Side-chain requirements of a minibinder against a transcriptional repressor from Actinomycetota

The site on this transcriptional repressor from Actinomycetota poses a problem of mixed chemistry. Aliphatic and aromatic side chains lie among arginines, beside a loop that carries acidic residues. A binder must cover the nonpolar surface while leaving the charged groups either paired or in water.

Target sequence: MIYDRADSLNDLVAARLRFVGQRYTSGKREIVGLLIEVGHPVSIGDIAERLPKMPRSSAYRHLVDLQQAGVVRRVTASDEFARFELAEDLTEHHHHLLCVHCGRVIDVKPGTGFEASLNRTVGQLARAEGFVPQSHRLDVFGICATCGRNSAFRS

Starting minibinder, 68 residues: SSERLRRLRRRLRAAQRAVARLKIALEAANDIKSPPARRKARADIKFDIGYYEPQIDDLREDIAEELQ

Structure prediction before any mutation:
């Protein structure tokens, strides 16, 4: 039997949920599917817009459960709304440029040379502390091109 | 059942205490000097309040139904 890529990801998510004693319910599948589709971090407001039939209490609970299972992670936001994305090892490794004015999030992939250097440095620092690293990411806070053309943000 | 009712009431009180503490923390977070740290703290607290408040509403309805 041959599974497509979406089935493989869902099987991995189901396994992570099972490991922490959770089930991969239809509500959780909807949120994971949304995160795959949009490809960037989402807030509760984004979920409410895109999945309007899901009760807000359910959306909060699913995000907490998914985070507990390591399926999603909370991303630092430039606004007052928490955002979530699929865990790094479920997708390609992503770094973010975050606009502190408009909240735009841009996913970037540094070159393999930079990643190798960063991995080496993180490994050395972690070993010095007895820490066993599992993953890393780089978030850059700044001003996007659209907001940069606005003179209010030049100073 | 009386066991279910006691469990529901215990959960309700715990959620209500959590929200009360979070609302105090939200007000205190306004005093954080660094704007990025203030935004992060307020975002995290607002998410946690949104986690508990709908549960409080649901628990109140469940308790009311159990008492009928």
């Amino acid at each position: 039997m041959i599974y497509d890529r979406a089935d493989s990801l869902n099987d991995l998510v189901a396994a992570r949920l099972r490991f922490v004693g959770q089930r991969y319910t239809s509500g959780k599948r909807e949120i994971v599917g949304l995160l795959i589709e949009v490809g960037h971090p989402v807030s509760i407001g984004d979920i409410a817009e895109r999945l309007p039939k899901m009760p807000r209490s359910s959306a909060y609970r699913h995000l907490v459960d998914l985070q507990q299972a390591g399926v999603v992670r909370r991303v630092t936001a430039s606004d007052e709304f928490a955002r979530f994305e699929l865990a790094e090892d479920l997708t390609e490794h992503h770094h973010h440029l975050l606009c502190v004015h408009c909240g735009r999030v841009i996913d970037v992939k540094p070159g393999t040379g930079f990643e190798a250097s960063l991995n080496r440095t993180v490994g050395q620092l972690a070993r010095a502390e007895g820490f066993v690293p599992q993953s890393h990411r780089l978030d850059v806070f700044g001003i996007c091109a659209t907001c940069g053309r606005n003179s209010a943000f030049r100073s | 059942s009386s066991e279910r009712l006691r469990r529901l009431r215990r959960r309700l009180r715990a959620a209500q205490r959590a929200v009360a503490r979070l609302k105090i923390a939200l007000e205190a977070a306004n005093d954080i000097k660094s704007p990025p740290a203030r935004r992060k703290a307020r975002a995290d607290i607002k998410f946690d309040i949104g986690y508990y408040e709908p549960q409080i509403d649901d628990l109140r309805e469940d308790i009311a139904e159990e008492l009928q």

All gains, losses and neutral effects described here, like the structures behind them, are computed rather than measured. Every substitution lies in the binder's second helix, which faces the target. Each variant is made from and compared with the best design so far, and its substitutions are carried forward only where stated.

(1) G50M adds a side chain where binder Gly50 only grazes target Tyr60. Predicted affinity is essentially unchanged. The methionine rests against Tyr60, and binder Asp44 gains a backbone hydrogen bond to target Arg74, but the cost of ordering a flexible side chain may offset these additions.

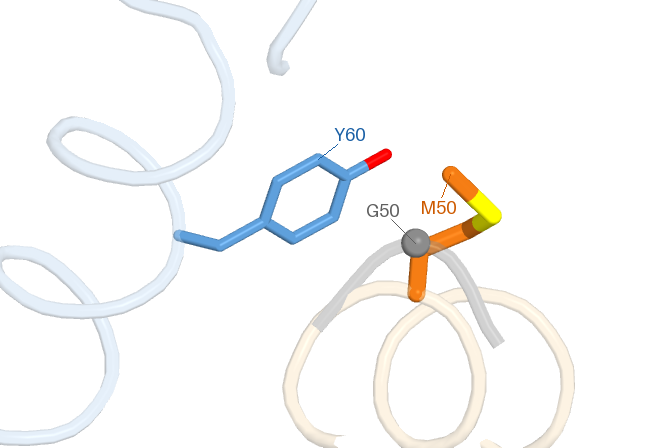
G50M beside target Tyr60, with the old residue in gray, the new one in orange and the target in blue. Throughout, dashed lines are the polar contacts of just the one model drawn; the text follows the consensus of the predictions, so the two can differ.

(2) A43V enlarges binder Ala43, which sits against Glu80 and Phe81 of the target loop. The predicted effect is neutral. Valine contacts Glu80 and Ala82, while binder Arg39 loses its packing with Glu80, so contacts appear to be exchanged without net gain.

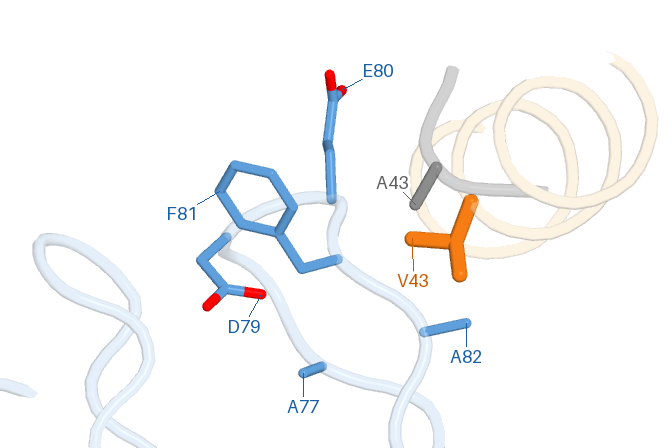
A43V with target Ala77, Asp79, Glu80, Phe81 and Ala82.

(3) F47Q replaces binder Phe47, whose ring is surrounded by target Ile44, Tyr60, Leu63, Val64, Arg74, Ala82 and Phe84. The variant is strongly disfavored by the calculation. No reliable binding geometry emerges, probably because a smaller, polar amide cannot fill this largely hydrophobic pocket as the ring does.

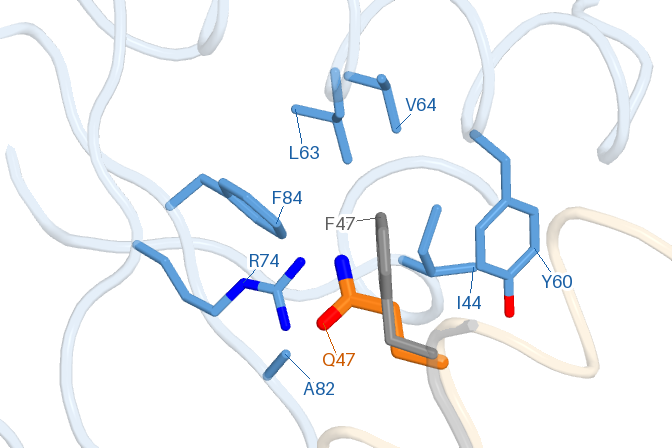
F47Q, overlaid on the earlier design's pose, among target Ile44, Tyr60, Leu63, Val64 and Phe84.

(4) K40M+Y51T alters binder Lys40, which brushes target Thr76, and binder Tyr51, which lies across target Tyr60, Arg61 and Val64. Predicted affinity is lower. The binder's placement becomes uncertain. Threonine is probably too short to cover the target helix as tyrosine does, although the two substitutions are not separated.

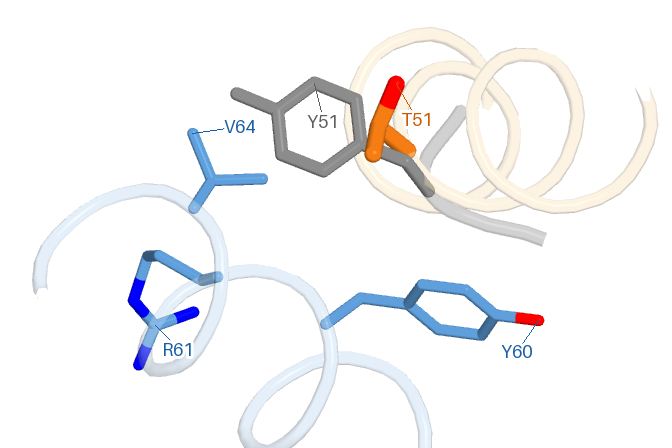
Y51T with target Tyr60, Arg61 and Val64.

(5) F47K+D58A changes the pocket-filling binder Phe47 together with binder Asp58, which is in marginal contact with target Ser57. The pair is predicted to impair binding severely. The complex cannot be modelled with confidence. Burying a lysine charge among hydrophobic residues and near target Arg74 is the likelier cause, but a contribution from D58A is not excluded.

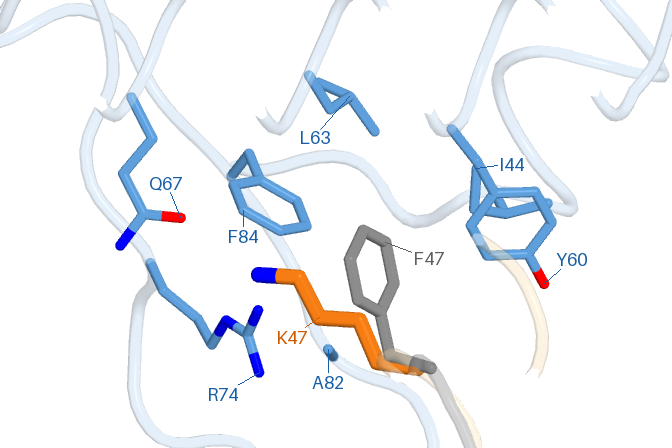
F47K, overlaid on the earlier design's pose, among target Ile44, Tyr60, Leu63, Gln67, Arg74 and Phe84.

(6) A43L puts leucine where the methyl group of binder Ala43 meets target Glu80 and Phe81. The predicted effect is strongly negative, and no dependable pose is found. Because valine is tolerated, the longer reach of leucine probably exceeds the room beside the loop.

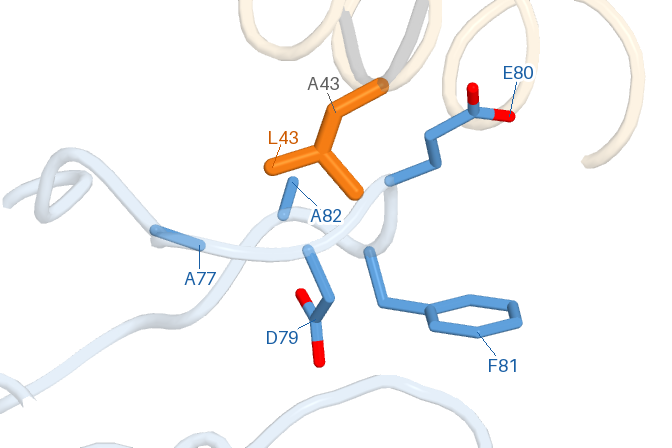
A43L, overlaid on the earlier design's pose, beside target Asp79, Glu80, Phe81 and Ala82.

(7) D48W introduces a large aromatic group at binder Asp48, which scarcely reaches target Arg74. The calculation shows no clear preference. Tryptophan makes contact with target Val64, but this added packing may be too peripheral to matter.

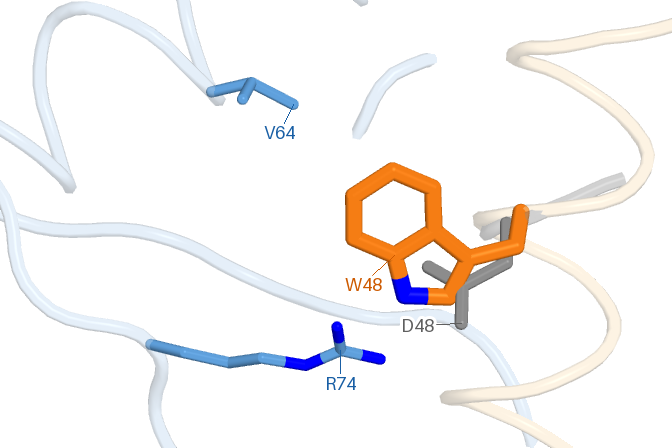
D48W with target Val64 and Arg74.

(8) P36L+K40Q replaces binder Pro36, which has no persistent target contact, and binder Lys40, which lightly touches target Thr76. Predicted affinity is higher, and this variant becomes the best design so far. Leu36 packs against target Phe141, while Gln40 rests on target Ala77 and hydrogen bonds to its backbone. The nonpolar contact, the amide's hydrogen bond or both could explain the gain.

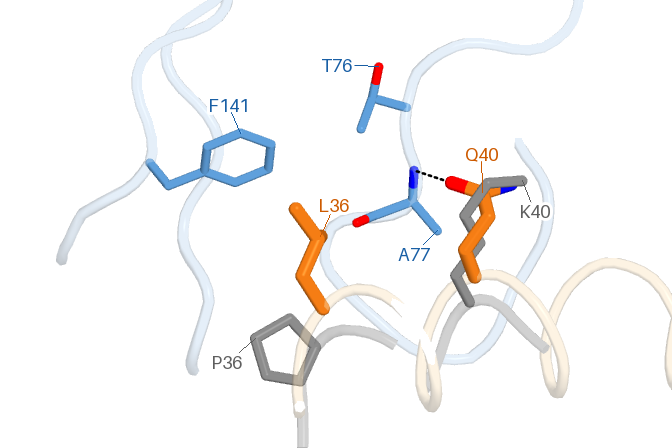
P36L+K40Q with target Thr76, Ala77 and Phe141.

(9) G50V places a branched side chain at binder Gly50, at the edge of contact with target Tyr60. Predicted affinity is much lower, and the binder has no well-defined position. Size alone is an unlikely reason, since methionine is tolerated. Valine branches next to the backbone and may crowd Tyr60 where methionine can bend away.

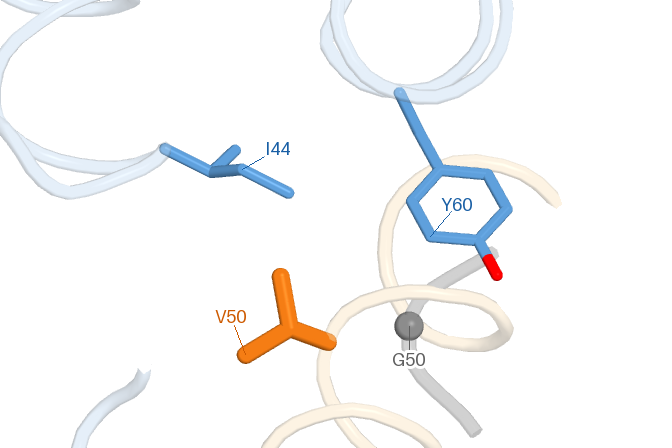
G50V with target Ile44 and Tyr60.

(10) P54A exchanges binder Pro54, a helical residue in contact with target Ser57, for alanine. The variant is strongly favored by the calculation and becomes the best design so far. Ala54 nestles against target Arg56, Ser57 and Tyr60, and binder Asp58 gains a hydrogen bond to Ser57, although binder Tyr51 leaves target Arg61. Removing proline restores a backbone NH, which probably lets a more regular helix sit closer to the target.

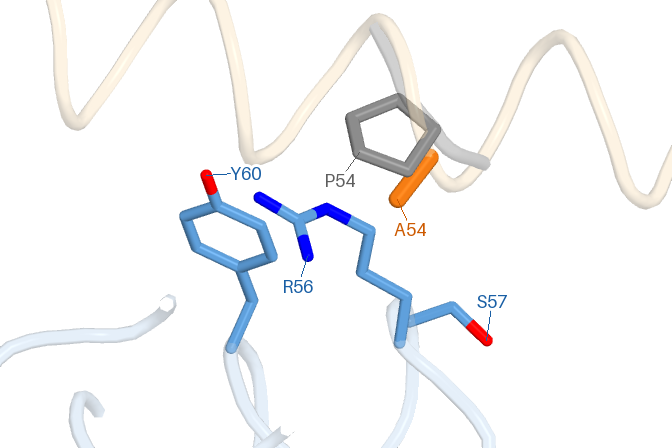
P54A with target Arg56, Ser57 and Tyr60.

(11) R39E+Q55A reverses the charge of binder Arg39, now lying along target Ala77, Ser78 and Asp79, and shortens binder Gln55, which skims target Ser57. The predicted effect is negative. Glu39 hardly reaches the loop, and binder Leu36 loses target Phe141. Repulsion from the acidic loop is a plausible cause, though Q55A is not tested alone.

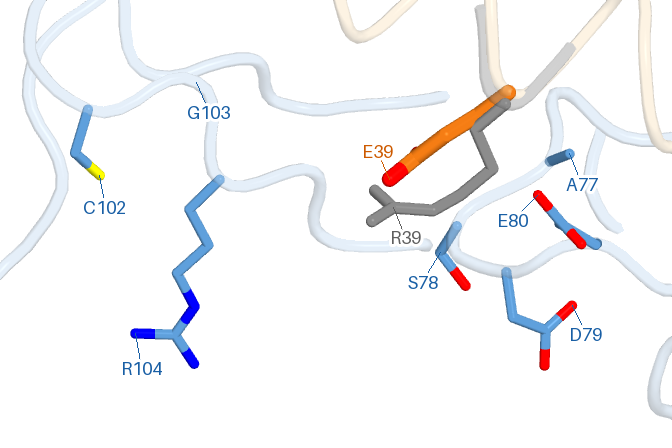
R39E with target Ala77, Ser78, Asp79, Glu80 and Arg104.

(12) P35E replaces binder Pro35, which makes no lasting contact with the target. Predicted affinity stays about the same. Glutamate likewise finds no stable partner, suggesting that this position lies outside the interface and that removing a proline is not always useful.

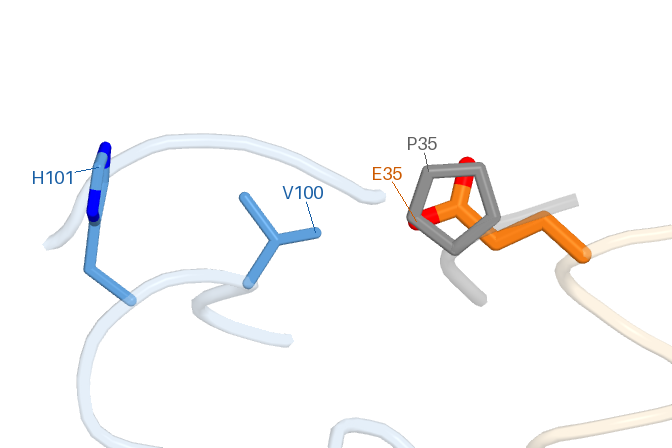
P35E with target Val100 and His101.

(13) A54L enlarges binder Ala54, which fits against target Arg56, Ser57 and Tyr60. It is predicted to impair binding greatly. Leucine keeps those neighbors, binder Ala43 gains target Phe81, and binder Asp58 forms a salt bridge with target Arg61. However, binder Phe47 loses target Val64, binder Arg39 loses target Ser78, and binder Gln40 no longer hydrogen bonds to target Ala77. The extra bulk seems to displace the helix along its length.

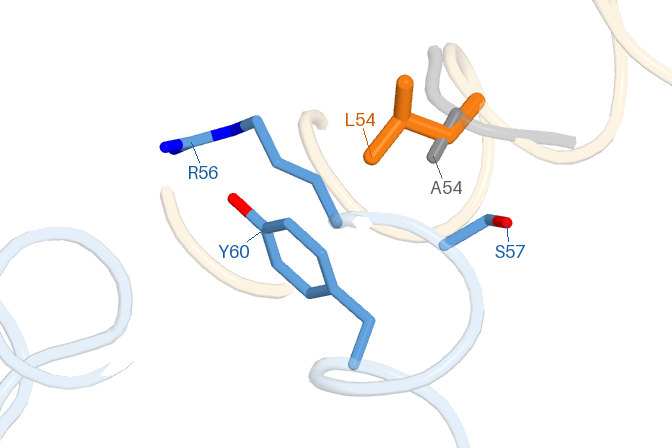
A54L with target Arg56, Ser57 and Tyr60.

(14) R39K+A43S modifies binder Arg39, which contacts target Ala77, Ser78 and Asp79, and binder Ala43, which contacts target Glu80. The variant is disfavored by the calculation. Lys39 moves to target Thr76, and the hydrogen bond from binder Gln40 switches there from Ala77. Ser43 stays against Glu80 and hydrogen bonds to the backbone of target Glu80 and Ala82. These bonds may not repay the lost arginine packing or the desolvation of serine; neither substitution is isolated.

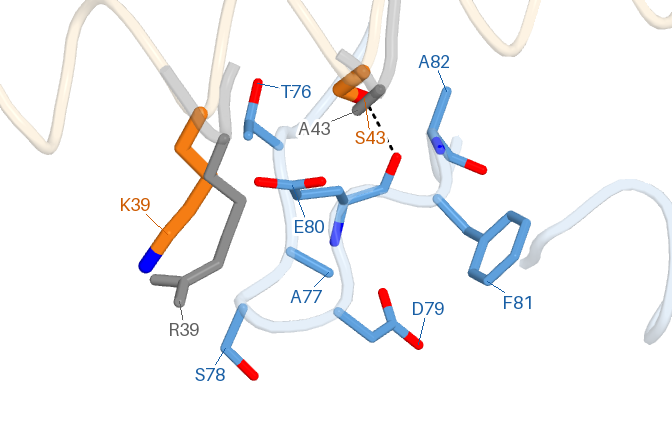
R39K+A43S with the target loop from Thr76 to Ala82.

(15) K46E+F47Y reverses the charge of binder Lys46, salt-bridged to target Glu80, and adds a hydroxyl to binder Phe47 in the hydrophobic pocket. The predicted effect is large and negative. With no trustworthy pose, the reasons remain conjectural: Glu46 may repel Glu80, and the hydroxyl may lack space or a polar partner.

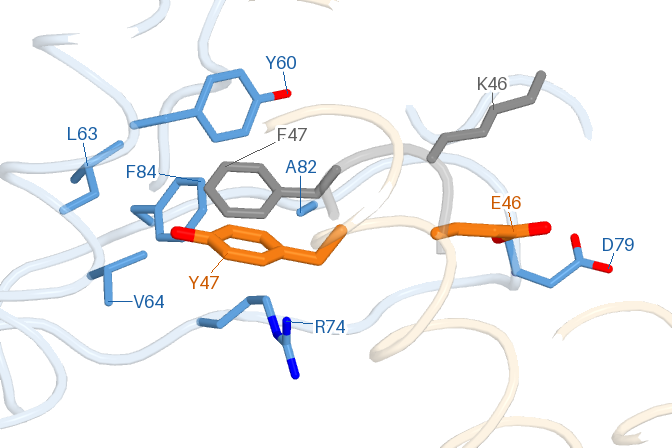
K46E+F47Y with target Tyr60, Leu63, Val64, Arg74, Asp79 and Phe84.

(16) D44N neutralizes binder Asp44, which forms a salt bridge with target Arg74. The substitution is neither favored nor disfavored by the calculation. Asparagine hydrogen bonds to the same arginine, suggesting that a polar partner suffices without a full charge.

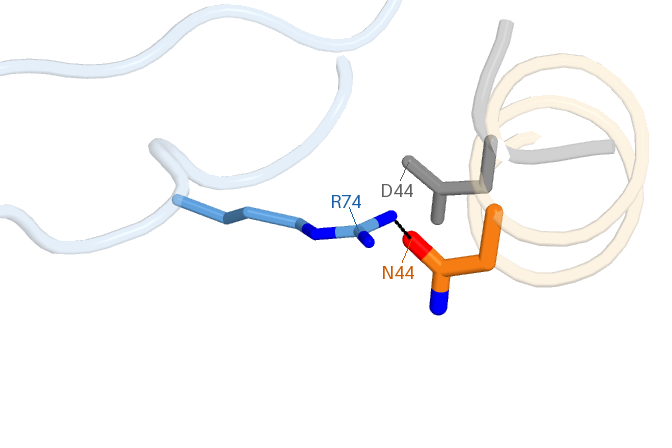
D44N with target Arg74.

(17) Y51A+D58E truncates binder Tyr51, which covers target Tyr60 and Val64, and lengthens binder Asp58, which hydrogen bonds to target Ser57. Predicted affinity is lower. Glu58 preserves the hydrogen bond, but Ala51 reaches only Tyr60, and binder Phe47 also loses Val64. Uncovering Val64 is the likelier explanation and is consistent with variant 4, although position 51 is not changed alone in either case.

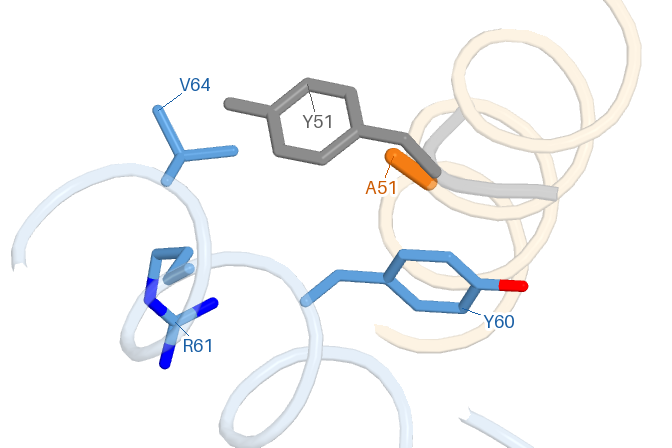
Y51A with target Tyr60, Arg61 and Val64.

(18) R42S+F47Y shortens binder Arg42, which packs and forms a salt bridge with target Glu80, and places tyrosine at binder Phe47 in the pocket. The combination is predicted to impair binding markedly, and no convincing arrangement of the complex results. Sharing F47Y with variant 15 makes the hydroxyl suspect, but each variant also removes a positive charge from beside Glu80.

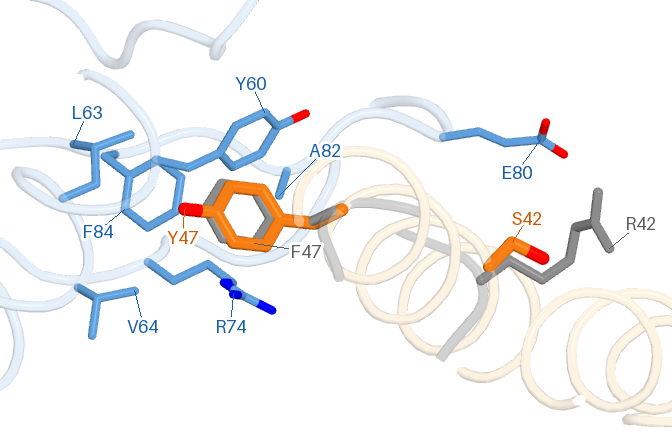
R42S+F47Y with target Tyr60, Leu63, Val64, Arg74, Glu80 and Phe84.

(19) L36P+Q40K restores the starting residues at binder Leu36, which contacts target Phe141, and binder Gln40, which hydrogen bonds to the backbone of target Ala77. Predicted affinity is little changed, so Leu36 and Gln40 are retained. The reversion removes their contacts, leaving Lys40 just brushing target Thr76. Binder Arg39 shifts from target Asp79 to Glu80, and binder Lys46 loses its packing with Glu80. The contacts do not explain the contrast with variant 8; the pair may matter less once Ala54 is present.

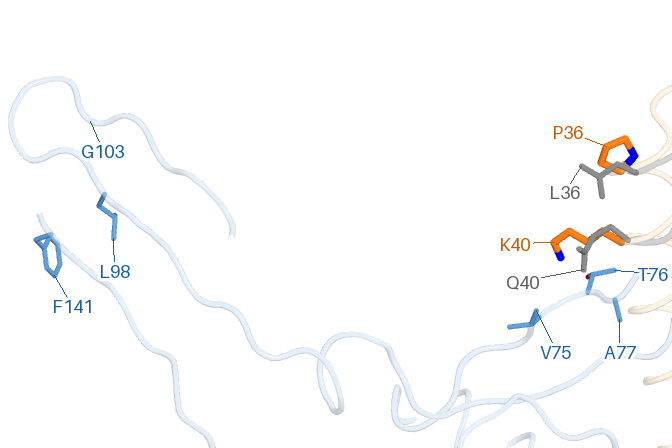
L36P+Q40K with target Val75, Thr76, Ala77 and Phe141.

The best design overall is variant 10, which carries P36L+K40Q+P54A. Its predicted affinity is much higher than that of the starting design, and its interface is modelled with confidence.

Final sequence: SSERLRRLRRRLRAAQRAVARLKIALEAANDIKSPLARRQARADIKFDIGYYEAQIDDLREDIAEELQ

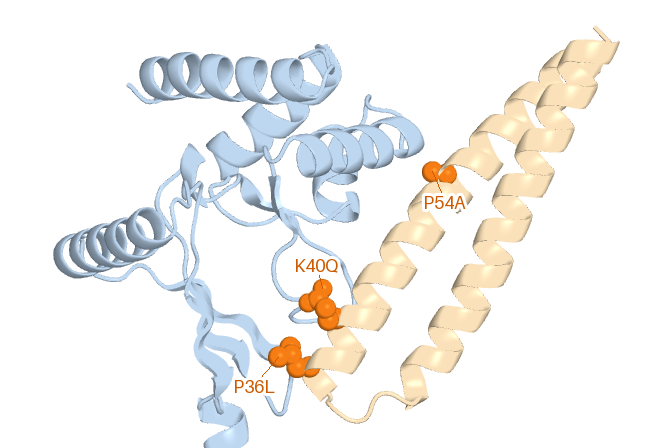
The final complex, with the target in pale blue, the binder in pale orange and the side chains changed by P36L+K40Q+P54A as orange spheres.

The predictions favor a binder helix anchored by Phe47 in the target's hydrophobic pocket, with a large side chain such as Tyr51 covering target Tyr60 and Val64. Glutamine at position 47 is strongly disfavored, as is every paired variant with lysine or tyrosine there. Where the helix runs close to the target, small residues fit: alanine at binder position 54 is much preferred to proline or leucine, and leucine at 43 and valine at 50 are best avoided.

Along the target's acidic loop, the predictions favor keeping binder Arg39, Arg42 and Lys46 and avoiding negative charge, although this evidence comes from paired substitutions. Binder position 44 accepts aspartate or asparagine opposite target Arg74, and binder Asp58 supplies a hydrogen bond to target Ser57. Binder Leu36 and Gln40 extend the interface to target Phe141 and Ala77, but their predicted benefit is no longer evident with alanine at position 54.